Client: My target is an alpha/beta family hydrolase from Gammaproteobacteria: MAELLKAAVSAKARMLLCHGAGAPVQSEFCQQLASHLAAQGIDVWGFNFAYMQQCLAGQRRPPPKMPVLIAQLQEELFGMATDLPLILAGKSMGARVVTMLCAGIAGEVPAAVKAVCCYGYPFHPPKKDSWRTGHFDTLRRPVLVMQGERDPFGTAAELCSLSWPEVEVNWLRSADHDFKPLKSSGLTQQQLLQQAAERTGRFIDDVILET

My starting minibinder has 64 residues: DDDEFEFFFDGGNPDDFAEFLEYLLEDDDVDAVEDFYELAKRRGNDEYADIARPFLEAMREERR

Modelled complex:
Amino acid sequence: MAELLKAAVSAKARMLLCHGAGAPVQSEFCQQLASHLAAQGIDVWGFNFAYMQQCLAGQRRPPPKMPVLIAQLQEELFGMATDLPLILAGKSMGARVVTMLCAGIAGEVPAAVKAVCCYGYPFHPPKKDSWRTGHFDTLRRPVLVMQGERDPFGTAAELCSLSWPEVEVNWLRSADHDFKPLKSSGLTQQQLLQQAAERTGRFIDDVILET
Amino acid sequence: DDDEFEFFFDGGNPDDFAEFLEYLLEDDDVDAVEDFYELAKRRGNDEYADIARPFLEAMREERR
């Protein structure tokens, strides 16, 4: 079941946020991001997949294959209230799940779902060329990707000549896959998480105004 | 394999390693997961070994 992570004072949208393969929505990354998103008027609900609930209960479980993750998120999504615009979001593995759902892999998503936000999309395994973007051709909602320039799952250099009609990639200077910058940049992870949340807020404003 | 493992030591972190193992699990590449588990153990990296172990155990169990 999804749980409220951070509440906005006056919410303009509701986000369902999924975690990456190795950490739950209770991770520092997701909690800090949710705090900054709430400051942007976004109610952030976190969803832990069943395997992660087992890990939190003290078991050792890897993620299941993608169809199981998609089905679990879909069931949760159809139970979400629709009185506000809904935003599907994910970190890393979670970003793959939400974009696949948005591409219609498991059928239509509710009309209340207005956009998708990815925080560190894993375009390919590091040093491999098996790209996970085939479903980007069938996305049914606008997608924002907040990506670190140095993210080994997909760097700015690798992606500079690529584009997809529904996808906007926004680069976080010096950041890796967890939005951690090099010390030489003069930036902090907290600043980059804040930048990602602020860009998310503007993206959602634009999406809502166009509908 | 050693180059990929050094990558995670030099610029990666435990969560990135878990994301990479998820790709190997999706590809059913049990041999690669075993190689990374054994490499982590050989290097004394208990954290990475503990991350890899449930992947390897689940993949071996599925073969049954």
């Amino acid at each position: 079941m999804a749980e409220l992570l951070k509440a906005a004072v006056s919410a303009k949208a509701r986000m369902l946020l999924c975690h990456g393969a190795g950490a739950p929505v209770q991770s520092e990354f997701c909690q800090q991001l949710a705090s900054h998103l709430a400051a942007q008027g976004i109610d952030v609900w976190g969803f832990n997949f069943a395997y992660m609930q087992q890990c939190l209960a003290g078991q050792r479980r890897p993620p299941p294959k993608m169809p199981v993750l998609i089905a679990q998120l879909q069931e949760e999504l159809f139970g979400m209230a629709t009185d506000l615009p809904l935003i599907l979001a994910g970190k890393s593995m979670g970003a793959r799940v939400v974009t696949m759902l948005c591409a219609g892999i498991a059928g239509e998503v509710p009309a209340a779902v207005k956009a998708v936000c990815c925080y560190g999309y894993p375009f390919h395994p590091p040093k491999k060329d098996s790209w996970r973007t085939g479903h980007f051709d069938t996305l049914r909602r606008p997608v924002l990707v907040m990506q670190g320039e140095r993210d080994p799952f997909g760097t700015a250099a690798e992606l500079c000549s690529l584009s997809w009609p529904e996808v906007e990639v926004n680069w976080l200077r010096s950041a890796d896959h967890d939005f951690k910058p090099l010390k030489s940049s003069g930036l902090t992870q907290q600043q980059l998480l804040q930048q990602a949340a602020e860009r998310t807020g503007r993206f959602i404003d634009d999406v809502i105004l166009e509908t | 394999d050693d180059d990929e493992f050094e990558f995670f030591f030099d610029g990666g972190n435990p969560d990135d390693f878990a994301e990479f193992l998820e790709y190997l699990l999706e590809d059913d590449d049990v041999d690669a997961v075993e190689d990374f588990y054994e490499l982590a153990k050989r290097r004394g990296n208990d954290e990475y070994a503990d991350i890899a172990r449930p992947f390897l155990e689940a993949m071996r169990e599925e073969r049954r």

Where do they meet?

Consultant: Binder helix 2 lies across target Ala21, Ser92, Met93 and Phe153, with its acidic side chains reaching Arg96 and Arg132. Helix 1 meets the target loop around Pro126, and helix 4 the loop from Arg60 to Pro63. All structures and outcomes here are computed, not measured, so real binding may differ.

Client: What does changing Phe7 to His in helix 1 do?

Consultant: Predicted binding is essentially unchanged. Histidine loses target Lys127 but still rests against Pro126 and Pro152, so either ring seems to serve. The parent sequence keeps Phe7.

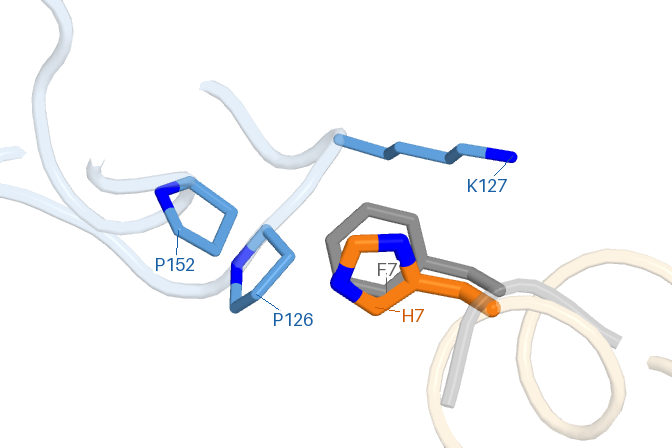
Phe7 to His, with the old side chain gray, the new one orange, and target Pro126, Lys127 and Pro152 blue. These views use one predicted model apiece and draw its polar contacts as dashes; the text counts only contacts that most of the models share.

Client: And Glu26 to Trp, in helix 2?

Consultant: The modelled interaction gets weaker. Glutamate forms a salt bridge with target Arg96 and a hydrogen bond to the Met66 backbone. Tryptophan instead lies along Lys65, Met66 and Pro67, apparently a poor exchange for those polar contacts.

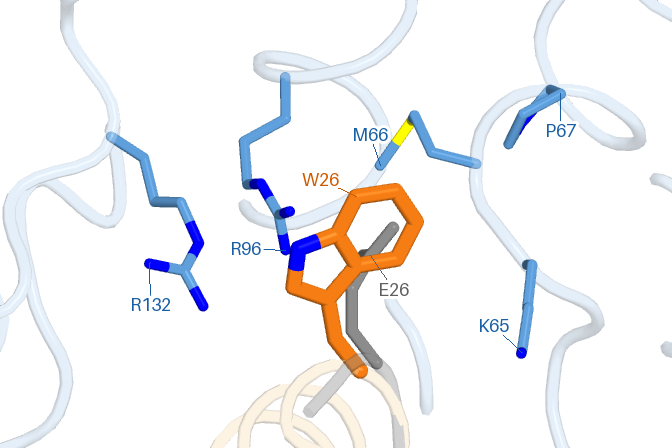
Glu26 to Trp beside target Lys65, Met66, Pro67 and Arg96.

Client: What about Asp16 to Arg, Glu19 to Tyr and Glu22 to Ala together?

Consultant: This helix 2 mutant is predicted to bind far worse. In the parent sequence, Asp16 touches target Phe153 and His177, Glu19 hydrogen-bonds to Ser92 and nearby backbone, and Glu22 pairs with Arg96. The mutant cannot be placed reliably, and no single mutation can be blamed.

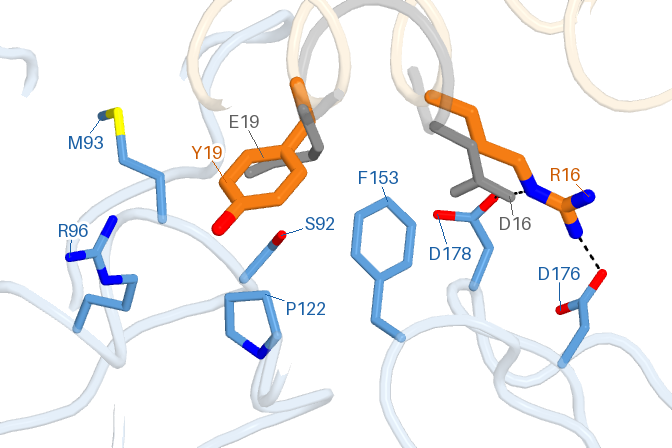
Glu19 to Tyr and Asp16 to Arg near target Ser92, Phe153 and Asp178.

Client: How do Asp16 to Ala, Tyr23 to Trp and Leu25 to Ile fare?

Consultant: Predicted binding is reduced. Ala16 only grazes the target, while Trp23 stays against target Pro125 and Arg132 but lacks tyrosine's hydrogen bond to the Pro122 backbone. Ile25 adds a backbone hydrogen bond to target Lys65, but the losses may outweigh it.

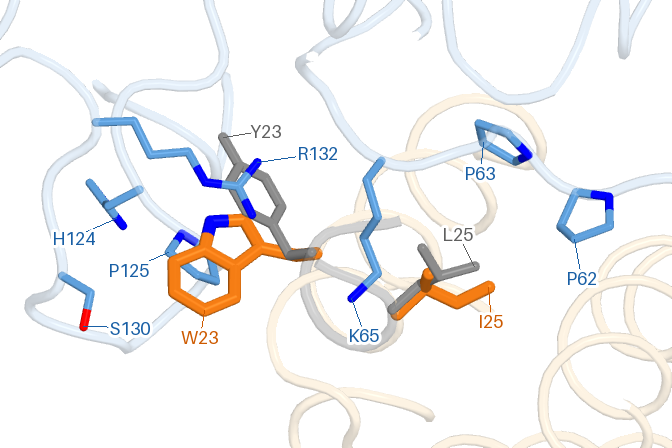
Tyr23 to Trp and Leu25 to Ile with target Pro62, Lys65, Pro125 and Arg132.

Client: What happens with Glu19 to Asp alone?

Consultant: Predicted binding is improved, and this becomes the parent sequence. Aspartate keeps the hydrogen bonds to target Ser92 and the Ala21 backbone, and trades one to the Met93 backbone for one to His177. With the charge unchanged, the shorter reach probably suits this polar spot.

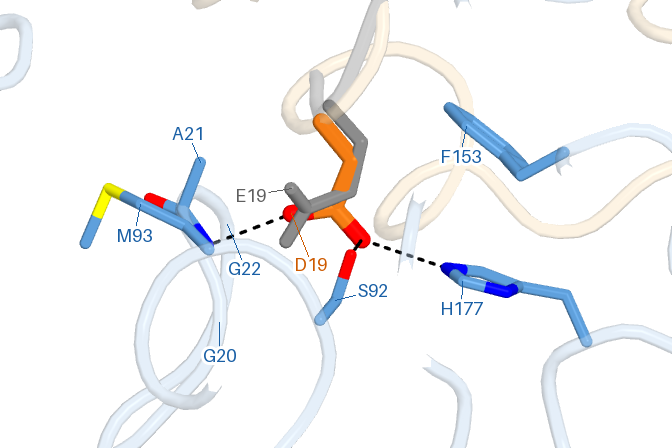
Glu19 to Asp among target Ala21, Ser92, Met93 and His177.

Client: And the same shortening in helix 1, Glu4 to Asp?

Consultant: It is predicted to be tolerated, without a gain, so Glu4 stays. The salt bridge to target Lys128 disappears and aspartate merely brushes Lys127, suggesting that this bridge matters little.

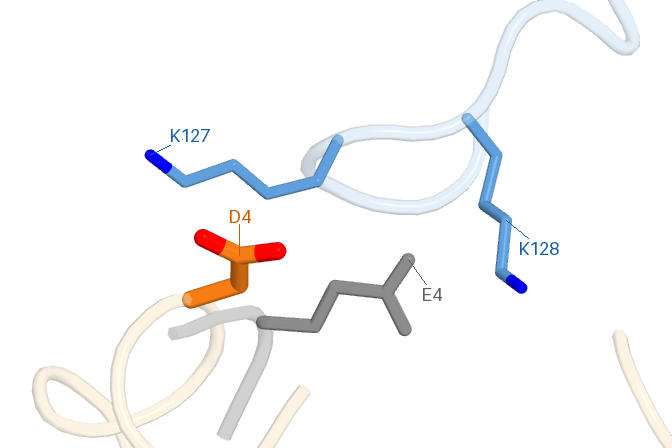
Glu4 to Asp beside target Lys127 and Lys128.

Client: Suppose we combine Phe7 to Asn, Phe55 to Ser and Ala58 to Val?

Consultant: The modelled interaction gets much weaker, with no dependable binding arrangement. In the parent sequence, Phe7 meets target Pro152, while Phe55 and Ala58 in helix 4 cover Pro62, with Phe55 also reaching Pro63. Aromatic rings sit well on prolines, so losing them is a plausible cause, though the mutations are not separated.

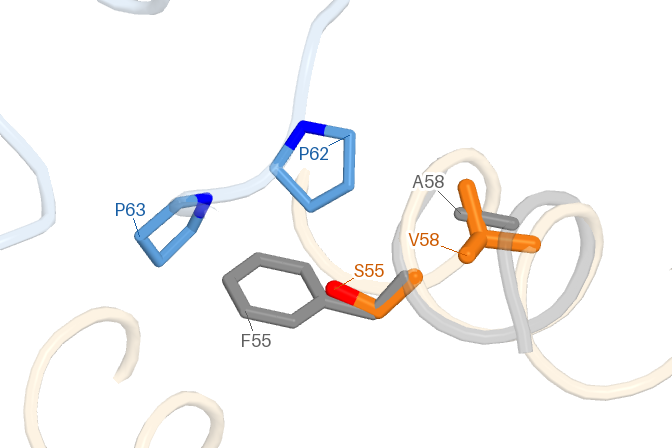
Phe55 to Ser and Ala58 to Val facing target Pro62 and Pro63.

Client: What of Asp19 to Asn, Phe20 to Ala and Glu26 to Asp?

Consultant: That mutant is predicted to bind worse. Asn19 still hydrogen-bonds to target Ser92, though not His177, and Asp26 retains the parent sequence's bridges to Arg96 and Arg132. Ala20 touches target Phe153 but gives up the ring's contact with Pro125 and Pro126. Lost charge, lost bulk or shorter reach could each contribute.

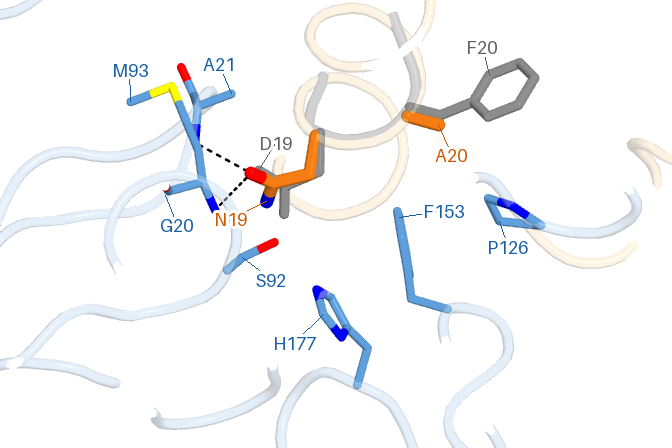
Asp19 to Asn and Phe20 to Ala near target Ser92, Pro126, Phe153 and His177.

Client: And Glu26 to Leu by itself?

Consultant: It is predicted to be severely damaging, leaving the binder's position uncertain. Leucine cannot pair with target Arg96 and Arg132 as glutamate does. Yet those bridges also vanish in the Glu4 to Asp mutant at no cost, while Glu26 bonds to the target Met66 backbone. I infer a need for polar contacts here, rather than for one particular bridge.

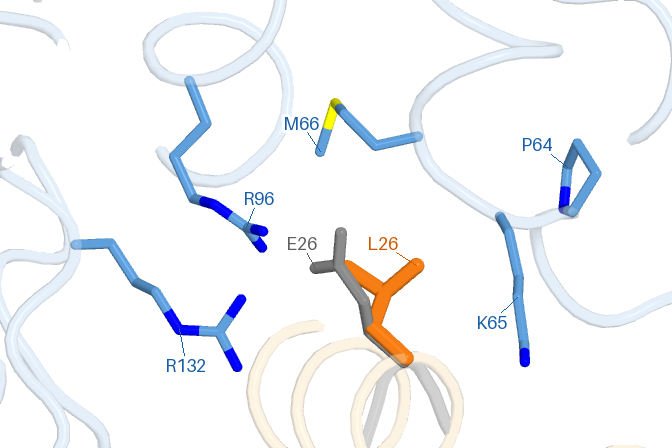
Glu26 to Leu, overlaid on the parent sequence's pose, with target Met66, Arg96 and Arg132.

Client: How about Glu22 to Leu, Leu25 to Arg and Glu26 to Asp?

Consultant: Predicted binding is sharply reduced. Leu22 keeps target Pro63 and Met93 but loses the Arg96 bridge. Arg25 swaps contact with target Pro62 and Lys65 for a hydrogen bond to the Pro63 backbone, and Asp26 no longer bridges to Arg132. A less negative helix may suit this basic surface poorly, but the individual effects are unresolved.

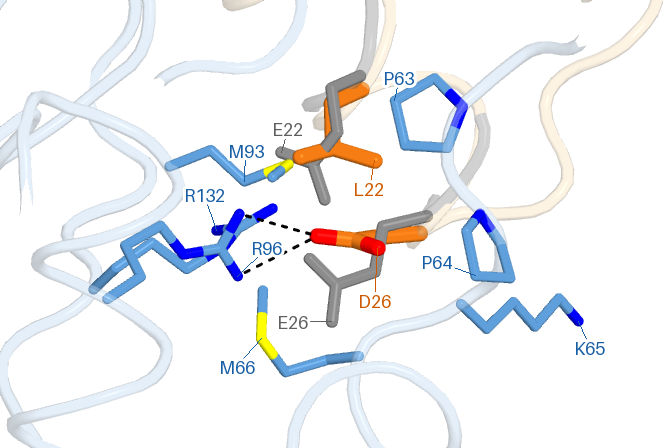
Glu22 to Leu and Glu26 to Asp with target Pro63, Met93, Arg96 and Arg132.

Client: What does Glu22 to Trp do?

Consultant: The modelled interaction gets stronger, and Trp22 joins Asp19 in the parent sequence. The salt bridge goes, but the large ring nestles among target Pro63, Met66, Leu69, Met93 and Arg96, and gains a hydrogen bond to the Pro64 backbone. Filling this largely hydrophobic pocket seems worth more than the charge pair.

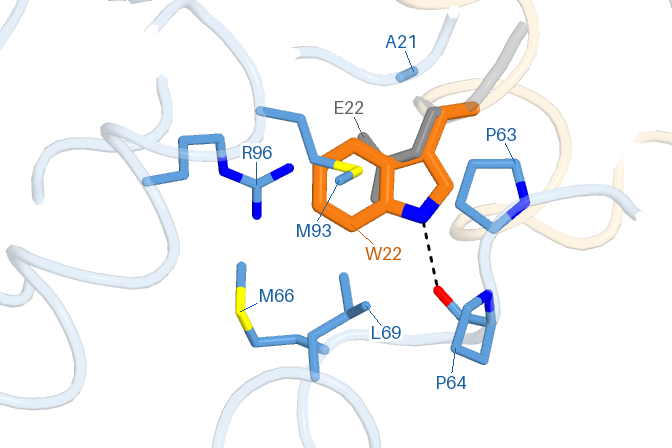
Glu22 to Trp among target Pro63, Pro64, Met66, Leu69, Met93 and Arg96.

Client: And Asp19 to Tyr, Phe55 to Met and Glu62 to Asp?

Consultant: This mutant is predicted to bind much worse. Tyr19 hydrogen-bonds to target Arg96 instead of Ser92 and the Ala21 backbone, and Met55 loses target Pro63. Binder position 62 makes no lasting contact either way. Tyrosine may be too bulky at 19, although both mutants carrying it have other changes.

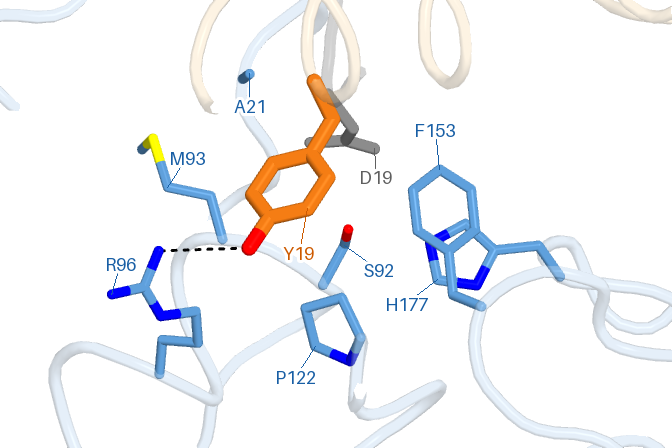
Asp19 to Tyr near target Ala21, Ser92, Arg96 and Phe153.

Client: What about Phe8 to Leu, Trp22 to Gln and Glu26 to Asp?

Consultant: The combination is predicted to be damaging. Gln22 hydrogen-bonds to target Arg96 but no longer reaches Met66, Leu69 or Pro64. Asp26 trades the target Arg132 bridge for a Met66 backbone bond, and binder position 8 only skims Pro126 in either form. A less filled pocket is a likely contributor.

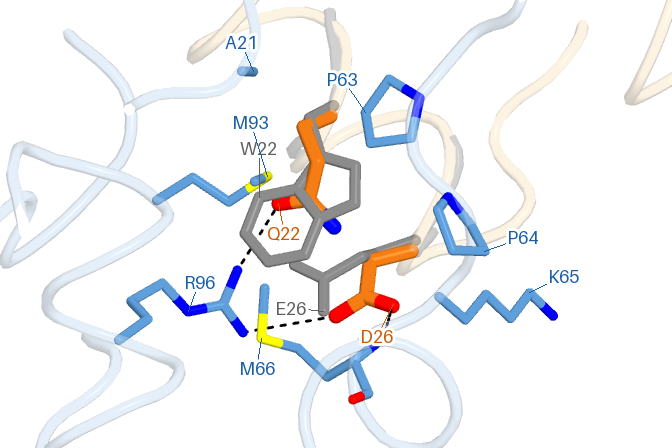
Trp22 to Gln and Glu26 to Asp with target Pro63, Met66, Met93 and Arg96.

Client: How does Pro54 to Met, in helix 4, fare?

Consultant: Predicted binding is about the same, so the parent sequence retains proline. Methionine keeps target Arg60 and Arg61 and adds Pro62, but that extra contact brings no clear benefit.

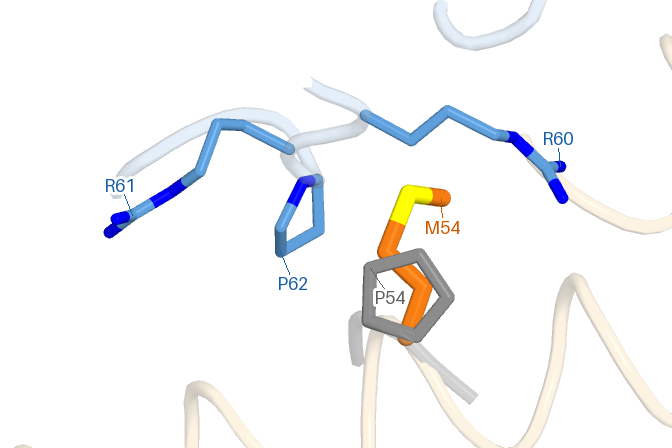
Pro54 to Met beside target Arg60, Arg61 and Pro62.

Client: And Tyr23 to Leu, Tyr48 to Leu and Pro54 to Met together?

Consultant: They are predicted to be advantageous, and all three are carried forward. Leu23 loses tyrosine's hydrogen bond to target Pro122, yet stays against Pro122, Pro125, Arg132 and Phe153, and its backbone bonds to Arg132. Met54 again reaches target Pro62, while binder position 48, in helix 4, has no persistent contact before or after. Since Met54 alone changes little, the gain probably involves one or both leucines, but the contacts do not settle which.

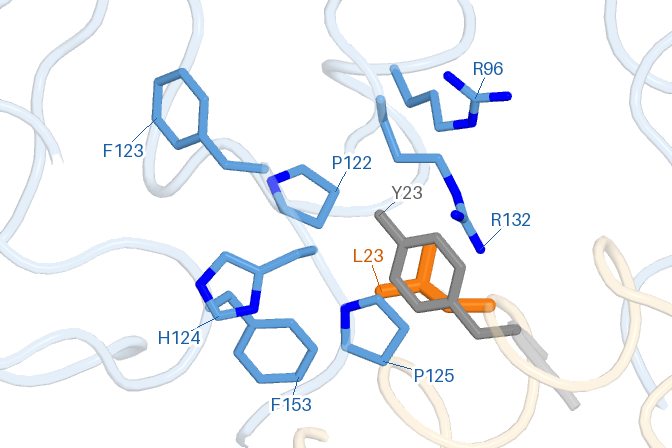
Tyr23 to Leu among target Pro122, Pro125, Arg132 and Phe153.

Client: Which design comes out best overall?

Consultant: The one carrying Asp19, Trp22, Leu23, Leu48 and Met54. It is predicted to bind far better than the start, with a confidently modelled interface: DDDEFEFFFDGGNPDDFADFLWLLLEDDDVDAVEDFYELAKRRGNDELADIARMFLEAMREERR

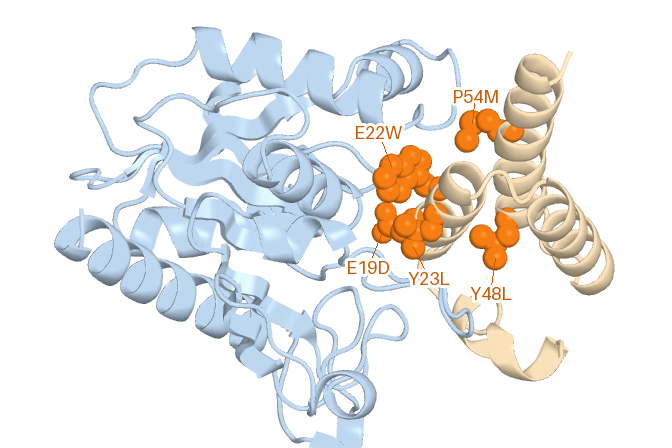
The final complex, with the target pale blue, the binder pale orange and the side chains that differ from the start as orange spheres.

Client: So what does this target want from a binder?

Consultant: The predictions favor an interface carried by helix 2. They prefer a short acid at 19 for target Ser92 and the Ala21 backbone, tryptophan at 22 for the pocket by Met66, Leu69 and Met93, and glutamate at 26 near Arg96 and Arg132. Leucine at 23 and aromatic rings at 20 and 55 appear to suit the target's prolines, though that evidence comes from combined mutations. Binder positions 4, 7 and 54 allow some variation.

Avoid hydrophobic replacements at 26. Less certainly, avoid tyrosine at 19, smaller side chains in place of Trp22, and stripping away the rings that cover the target's proline-rich loops.